# Mutations in a minibinder designed against CutA

The target is the bacterial divalent-cation tolerance protein CutA.

Target sequence: MDPLIVFCNFPDAASASTAAEAVVAAQLAACVNILPESSSVYRWEGKVVREREVPVLIKTTSDRYTALEARLRELNPAQVPEIIAVPVWSGLPAYLQWLAGSTRPVEKP

Starting binder sequence: GELSLEEQFEALLRELLRRRVARRGGERRSAADVYAMEYRGRTYYSPDSPEGRRLFELYRALYAQRRAARR

Structure prediction before any mutation:
């Protein structure tokens, strides 16, 4: 299992907070950083639009990603939320051990 | 005819608040209150249960409708 950082945006701080708590409590993630509200700029139906969103950085492991993604889709008000992952190239060994230990399920679904 | 999405959401929200299934922002929240909704400047929560999910499904549909209307 490999450590990942998963990026996800929520429409508001409340949804980011409840989702962060839920995924950490379920051991789908070790830690969630909830960032300050930001502006997202993108093209939609031929127009450049701007949305205010709350980004989160989710630390998890590759073996938990599919379950985490599914849960984030359930918790996010948006039907197609931004959920993308990058591998952790390197990290403090003690932190990476803690991350891996914090994402262990007792049993599988 | 049929109630609009907004009317359906408001009716269910009112009922679930009355039954203390949904919660207002500022009230004591439990670990089961996993769905957060922003509506008319206020925050509401609903639980990870069939009724809580139904409310959130209506909210998601309303959210999608409102995003489309802004464009």
């Amino acid at each position: 299992m490999d450590p990942l950082i998963v990026f996800c945006n929520f429409p508001d701080a409340a949804s980011a907070s409840t989702a962060a708590e839920a995924v950490v409590a379920a051991q789908l993630a070790a830690c969630v950083n909830i960032l300050p509200e930001s502006s997202s700029v993108y093209r939609w139906e031929g127009k450049v639009v701007r949305e205010r969103e709350v980004p989160v950085l989710i630390k998890t492991t590759s073996d938990r990603y599919t379950a985490l993604e599914a849960r984030l889709r359930e918790l996010n008000p948006a039907q197609v939320p931004e959920i993308i992952a990058v591998p952790v190239w390197s990290g403090l060994p003690a932190y990476l051990q803690w991350l891996a230990g914090s994402t262990r399920p007792v049993e599988k679904p | 005819g049929e109630l609009s999405l907004e009317e359906q959401f408001e009716a269910l929200l009112r009922e679930l608040l009355r039954r203390r299934v949904a919660r207002r922002g500022g009230e004591r929240r439990s670990a089961a209150d996993v769905y957060a909704m922003e509506y008319r400047g206020r925050t509401y929560y609903s639980p990870d249960s069939p009724e809580g999910r139904r409310l959130f499904e209506l909210y998601r549909a309303l959210y999608a409708q409102r995003r489309a209307a802004r464009r």

All structures and binding outcomes described here are computed, not measured.

## Aspartate 33 to valine, tyrosine 63 to phenylalanine

The binder's loop residue Asp33 grazes target Thr18, and Tyr63, in its second helix, packs against target Pro11, Pro77 and Ala78. With both mutations, predicted affinity decreases. Phe63 keeps that packing, but Val33 makes no stable contact, and binder Arg71 loses target Tyr42 and Trp44. The cause is unclear, and the starting design remains the parent sequence.

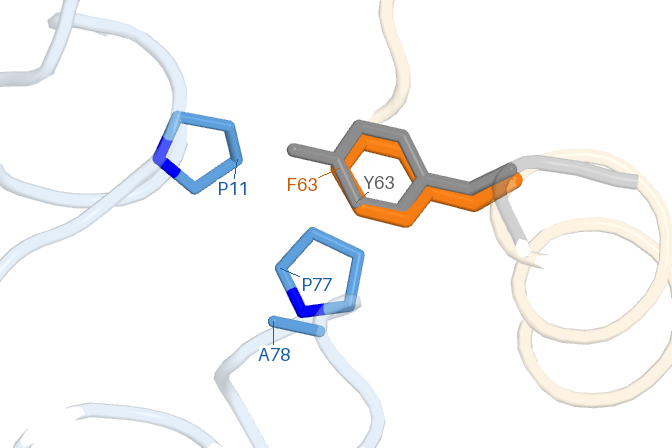
Tyrosine 63 to phenylalanine near target Pro11, Pro77 and Ala78, with the old side chain gray, the new one orange and target residues blue. Here and below, any dashes link polar atoms that lie close in one sampled model; the text follows the consensus of the predictions, so the two can differ.

## Alanine 36 to tyrosine, tyrosine 63 to arginine

Ala36, in the binder's first strand, lies against target Ala14 and Ser15, while Tyr63 covers the target's proline patch. The modelled interface deteriorates sharply, and the variant is dropped. No reliable binding arrangement emerges. Tyrosine may be too large for position 36, or arginine may suit the nonpolar patch poorly.

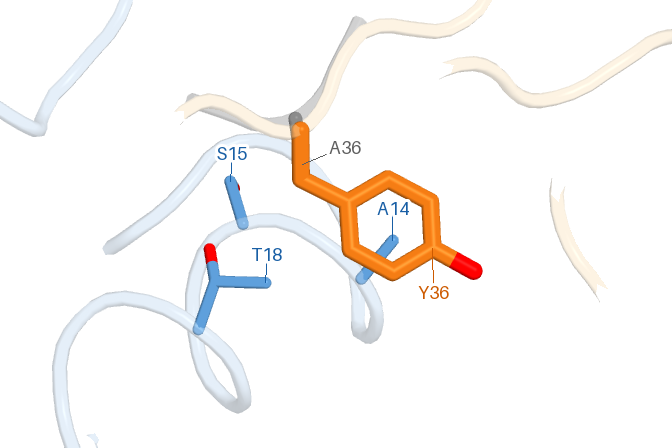
Alanine 36 to tyrosine, overlaid on the parent pose, near target Ala14, Ser15 and Thr18.

## Tyrosine 45 to glutamate, aspartate 48 to arginine

Tyr45, in the binder's second strand, rests on target Thr18, and loop residue Asp48 forms a salt bridge with target Arg71. This pair is predicted to be strongly deleterious and is discarded. The binder's placement becomes uncertain, plausibly because one mutation removes a packing ring and the other sets two positive charges together.

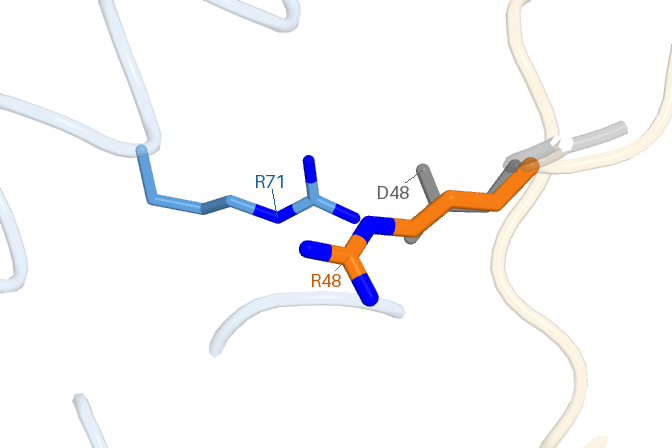
Aspartate 48 to arginine, overlaid on the parent pose, beside target Arg71.

## Arginine 60 to methionine, tyrosine 63 to aspartate

Both binder residues lie in the second helix and touch target Pro77, and Arg60 also hydrogen-bonds to the backbone of target Ala78. Predicted affinity decreases steeply, so the parent sequence stands. The variant has no dependable docked position. Methionine cannot donate that hydrogen bond, and aspartate probably covers prolines poorly.

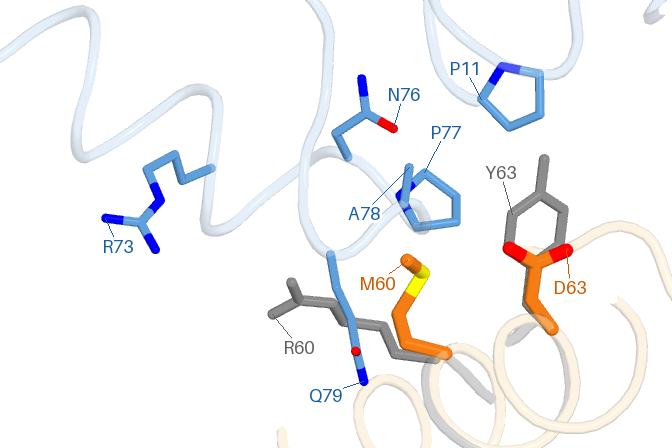
Arginine 60 to methionine and tyrosine 63 to aspartate, overlaid on the parent pose, near target Pro11, Pro77 and Ala78.

## Tyrosine 35 to tryptophan, arginine 60 to aspartate

Tyr35, in the binder's first strand, contacts target Leu75, while Arg60 reaches the target loop around Pro77. The variant is rejected, as the modelled interface deteriorates severely. It finds no convincing fit. Tryptophan may crowd Leu75, and a short, negative aspartate is an unlikely partner for backbone carbonyls.

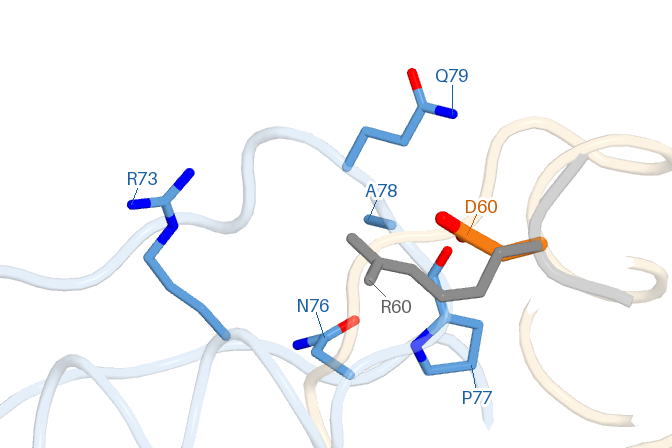
Arginine 60 to aspartate, overlaid on the parent pose, near target Arg73, Pro77 and Ala78.

## Glutamate 38 to histidine, arginine 67 to asparagine

Glu38, in the binder's first strand, sits against the like-charged target Asp12. Arg67, in the second helix, hydrogen-bonds to target Tyr42 and pairs with target Glu51. Predicted affinity decreases, and neither mutation is kept. Neither new residue holds a steady contact, so losing the bonds of Arg67 may outweigh any relief from repulsion.

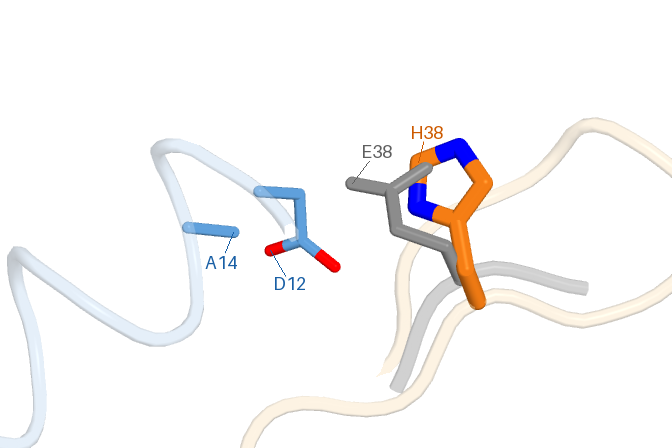
Glutamate 38 to histidine near target Asp12 and Ala14.

## Arginine 14 to alanine, tyrosine 39 to phenylalanine

Neither Arg14, in the binder's first helix, nor Tyr39, in its first strand, consistently touches the target. The modelled interface improves, and this variant becomes the parent sequence. The new residues also stay clear of the target, suggesting an indirect effect. Binder Tyr45 gains contact with target Ala14, and binder Arg71 trades target Tyr42 and Trp44 for a salt bridge with target Glu45. Similar shifts accompanied the first variant's decline, so they do not explain the gain.

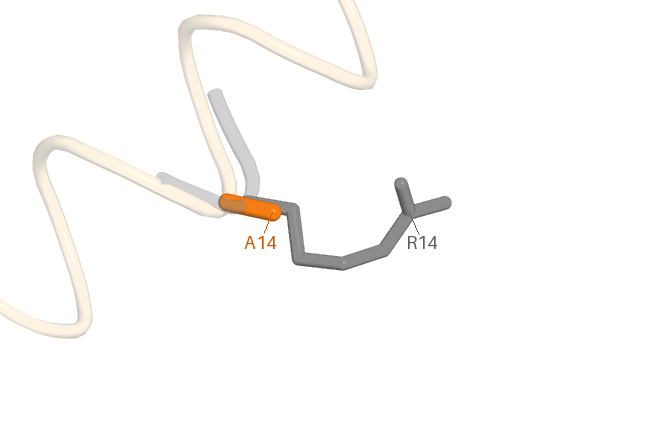
Arginine 14 to alanine, with no target residue close enough to draw.

## Tyrosine 35 to arginine, tyrosine 45 to valine

On the binder's strands, Tyr35 meets target Leu75, and Tyr45 now spans target Ala14 and Thr18. The combination is predicted to be highly deleterious and is not retained. No credible complex results. Arginine brings charge beside a leucine and valine has little reach, so either could undermine the packing.

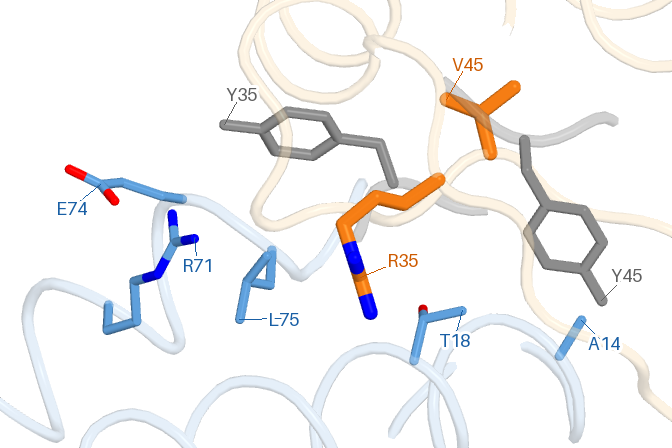
Tyrosine 35 to arginine and tyrosine 45 to valine, overlaid on the parent pose, near target Ala14, Thr18 and Leu75.

## Glutamate 38 to histidine, arginine 60 to asparagine

Binder Glu38 still faces target Asp12. Arg60 lies on target Pro77 and now hydrogen-bonds to the backbone of target Arg73 and Asn76. A large decrease in predicted affinity leaves the parent sequence unchanged. The docking becomes unreliable. Because an earlier variant with His38 still docked, the likelier cause is Asn60, which may be too short to reach the backbone.

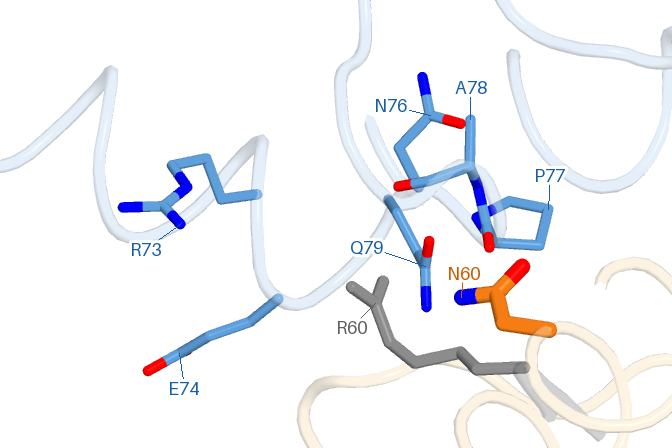
Arginine 60 to asparagine, overlaid on the parent pose, near target Arg73, Asn76 and Pro77.

## Arginine 60 to tyrosine, tyrosine 63 to tryptophan

Binder Arg60 and Tyr63 flank target Pro77, the former also bonding to nearby target backbone. The modelled interface deteriorates markedly, and the variant is set aside. Its position on the target is unresolved. Although aromatic rings often stack well on proline, these may be too bulky, and tyrosine cannot reproduce arginine's array of hydrogen-bond donors.

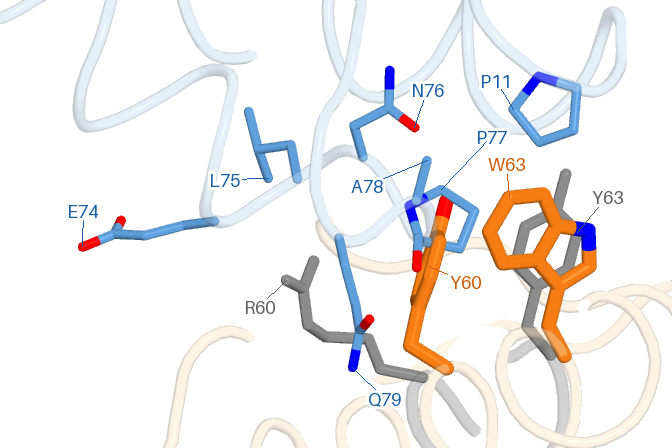
Arginine 60 to tyrosine and tyrosine 63 to tryptophan, overlaid on the parent pose, near target Pro11, Asn76 and Pro77.

## Glutamate 38 to arginine, alanine 64 to asparagine

Binder Glu38 lies beside target Asp12, and Ala64, in the second helix, only brushes target Gln79. Predicted affinity increases substantially, making this variant the parent sequence. Arg38 packs against Asp12 without the like-charge conflict, though no salt bridge appears. Asn64 hydrogen-bonds to the backbone of target Pro77 and Gln79 and contacts Ala78 and Gln79. Binder Arg60 adds a backbone bond to target Glu74, and binder Arg67 exchanges target Tyr42 for salt bridges with Glu51 and Glu53. Both charge relief and new hydrogen bonds may contribute.

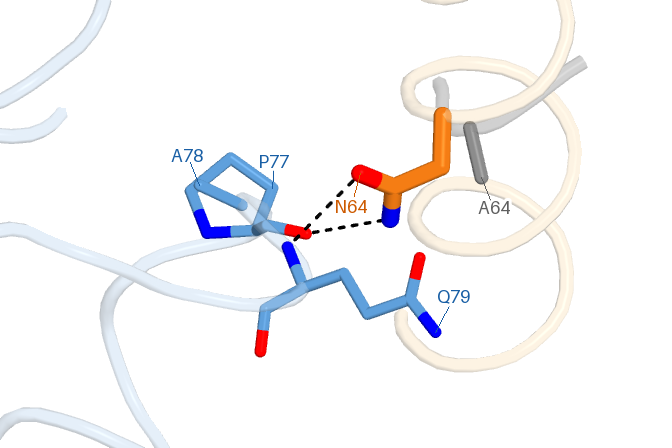
Alanine 64 to asparagine near target Pro77, Ala78 and Gln79.

## Arginine 29 to glutamine, arginine 60 to leucine

The binder's loop residue Arg29 touches target Thr18 and pairs with target Glu21, while Arg60 bonds to the backbone of target Arg73, Glu74 and Asn76. These mutations are predicted to be severely deleterious and are abandoned. No trustworthy pose remains. Glutamine forfeits the salt bridge, but leucine's inability to make the backbone bonds probably matters more, given the other variants at position 60.

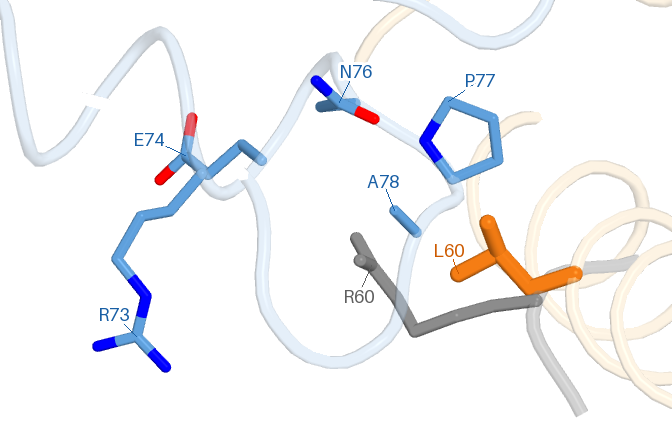
Arginine 60 to leucine near target Arg73, Glu74, Asn76 and Pro77.

## Arginine 70 to glutamate, arginine 71 to methionine

Arg70, late in the binder's second helix, pairs with target Glu51. The binder's terminal Arg71 now hydrogen-bonds to target Tyr42, lies against Trp44 and Val49, and makes a backbone bond to Lys47. The modelled interface deteriorates, and the parent sequence is kept. Met71 preserves all but the Tyr42 bond, whereas Glu70 makes no lasting contact and binder Arg67 loses target Glu53. Removing positive charge near these target glutamates is a plausible cause.

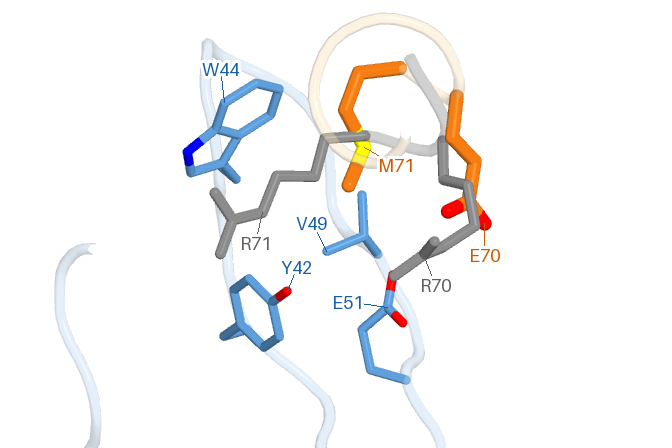
Arginine 70 to glutamate and arginine 71 to methionine near target Tyr42, Trp44, Val49 and Glu51.

## Phenylalanine 56 to isoleucine, arginine 71 to alanine

Phe56, in the binder's second helix, covers target Leu75 and Pro77, and binder Arg71 reaches target Tyr42, Trp44, Lys47 and Val49. Predicted affinity decreases greatly, and the variant goes no further. Ile56 makes no stable contact, Ala71 keeps only the backbone bond to Lys47, and binder Val34 loses target Thr18 and Leu75. The smaller side chains appear to loosen separate parts of the interface.

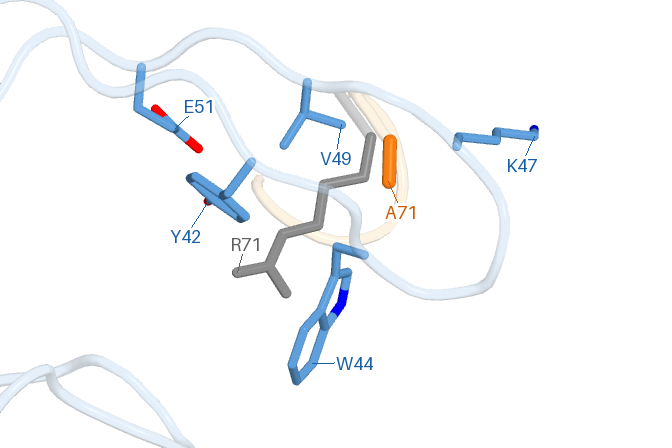
Arginine 71 to alanine near target Tyr42, Trp44, Lys47 and Val49.

## Valine 34 to isoleucine, phenylalanine 56 to tyrosine

Val34, in the binder's first strand, makes a backbone hydrogen bond to target Thr18 and nestles against target Ala22 and Leu75. Phe56 also touches Leu75, along with Pro77. The pair is predicted to be strongly deleterious and is not adopted. Ile34 loses its hold on the target, while Tyr56 still touches Leu75 and bonds to its backbone but leaves Pro77. This region may be too snug for even slight additions.

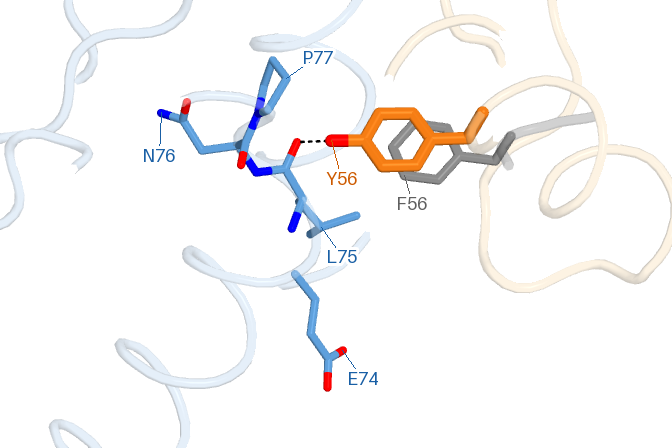
Phenylalanine 56 to tyrosine, with the parent binder overlaid on the new pose, near target Leu75 and Pro77.

## Aspartate 33 to phenylalanine, tyrosine 35 to phenylalanine

Binder Asp33 skims target Thr18, and Tyr35 rests on target Leu75. The modelled interface improves, and both mutations are carried forward. The phenylalanines make much the same contacts as their predecessors, while binder Arg29 loses target Thr18 and Glu21. The contacts do not explain the gain, although a less polar surface might suit this region.

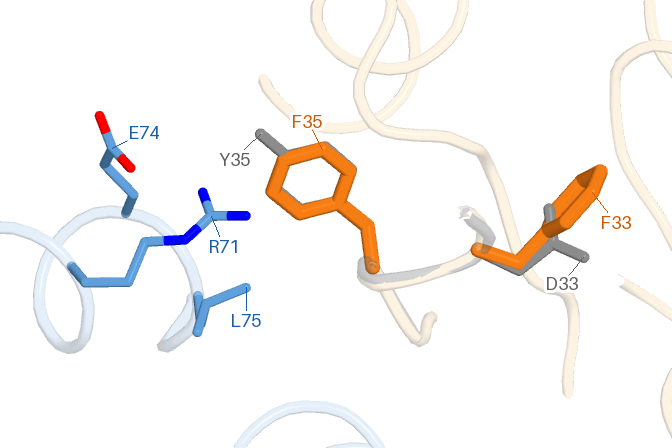
Aspartate 33 and tyrosine 35 to phenylalanine near target Arg71, Glu74 and Leu75.

## The final design and what the predictions favor

The last variant is the best overall, with a confidently modelled interface and much higher predicted affinity than the starting design. It carries Ala14, Phe33, Phe35, Arg38, Phe39 and Asn64.

Final binder sequence: GELSLEEQFEALLAELLRRRVARRGGERRSAAFVFAMRFRGRTYYSPDSPEGRRLFELYRALYNQRRAARR

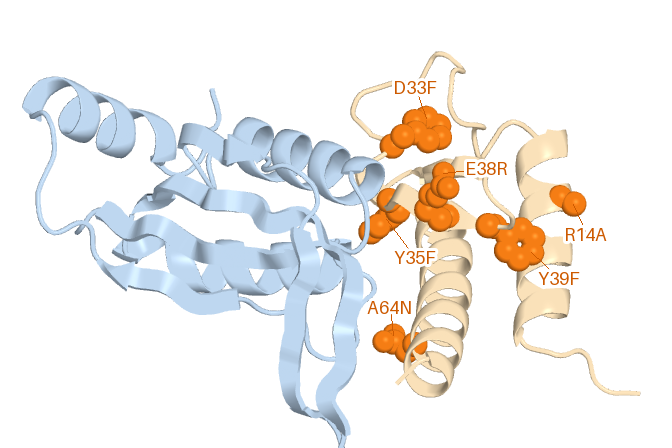
The final complex, with the target pale blue, the binder pale orange and side chains that differ from the start as orange spheres.

Because mutations came in pairs, preferences at single positions are inferences. The predictions favor closely fitted nonpolar packing: binder Val34, Phe35 and Phe56 around target Leu75, Tyr59 and Tyr63 on target Pro77, and a small Ala36 with an aromatic Tyr45 at target Ala14.

They also favor hydrogen-bond donors for the target backbone between Arg73 and Gln79, supplied by binder Arg60 and Asn64. Every variant replacing Arg60 loses its defined pose. Charges are best matched, with binder Arg38 beside target Asp12, Arg67 and Arg70 by the target's Glu51 and Glu53 patch, and Asp48 opposite target Arg71. A long side chain at binder position 71 reaches target Trp44.

The changes to avoid are added bulk at binder positions 34 to 36, loss of the rings at 45, 56 and 63, like charges facing each other, and any replacement of Arg60.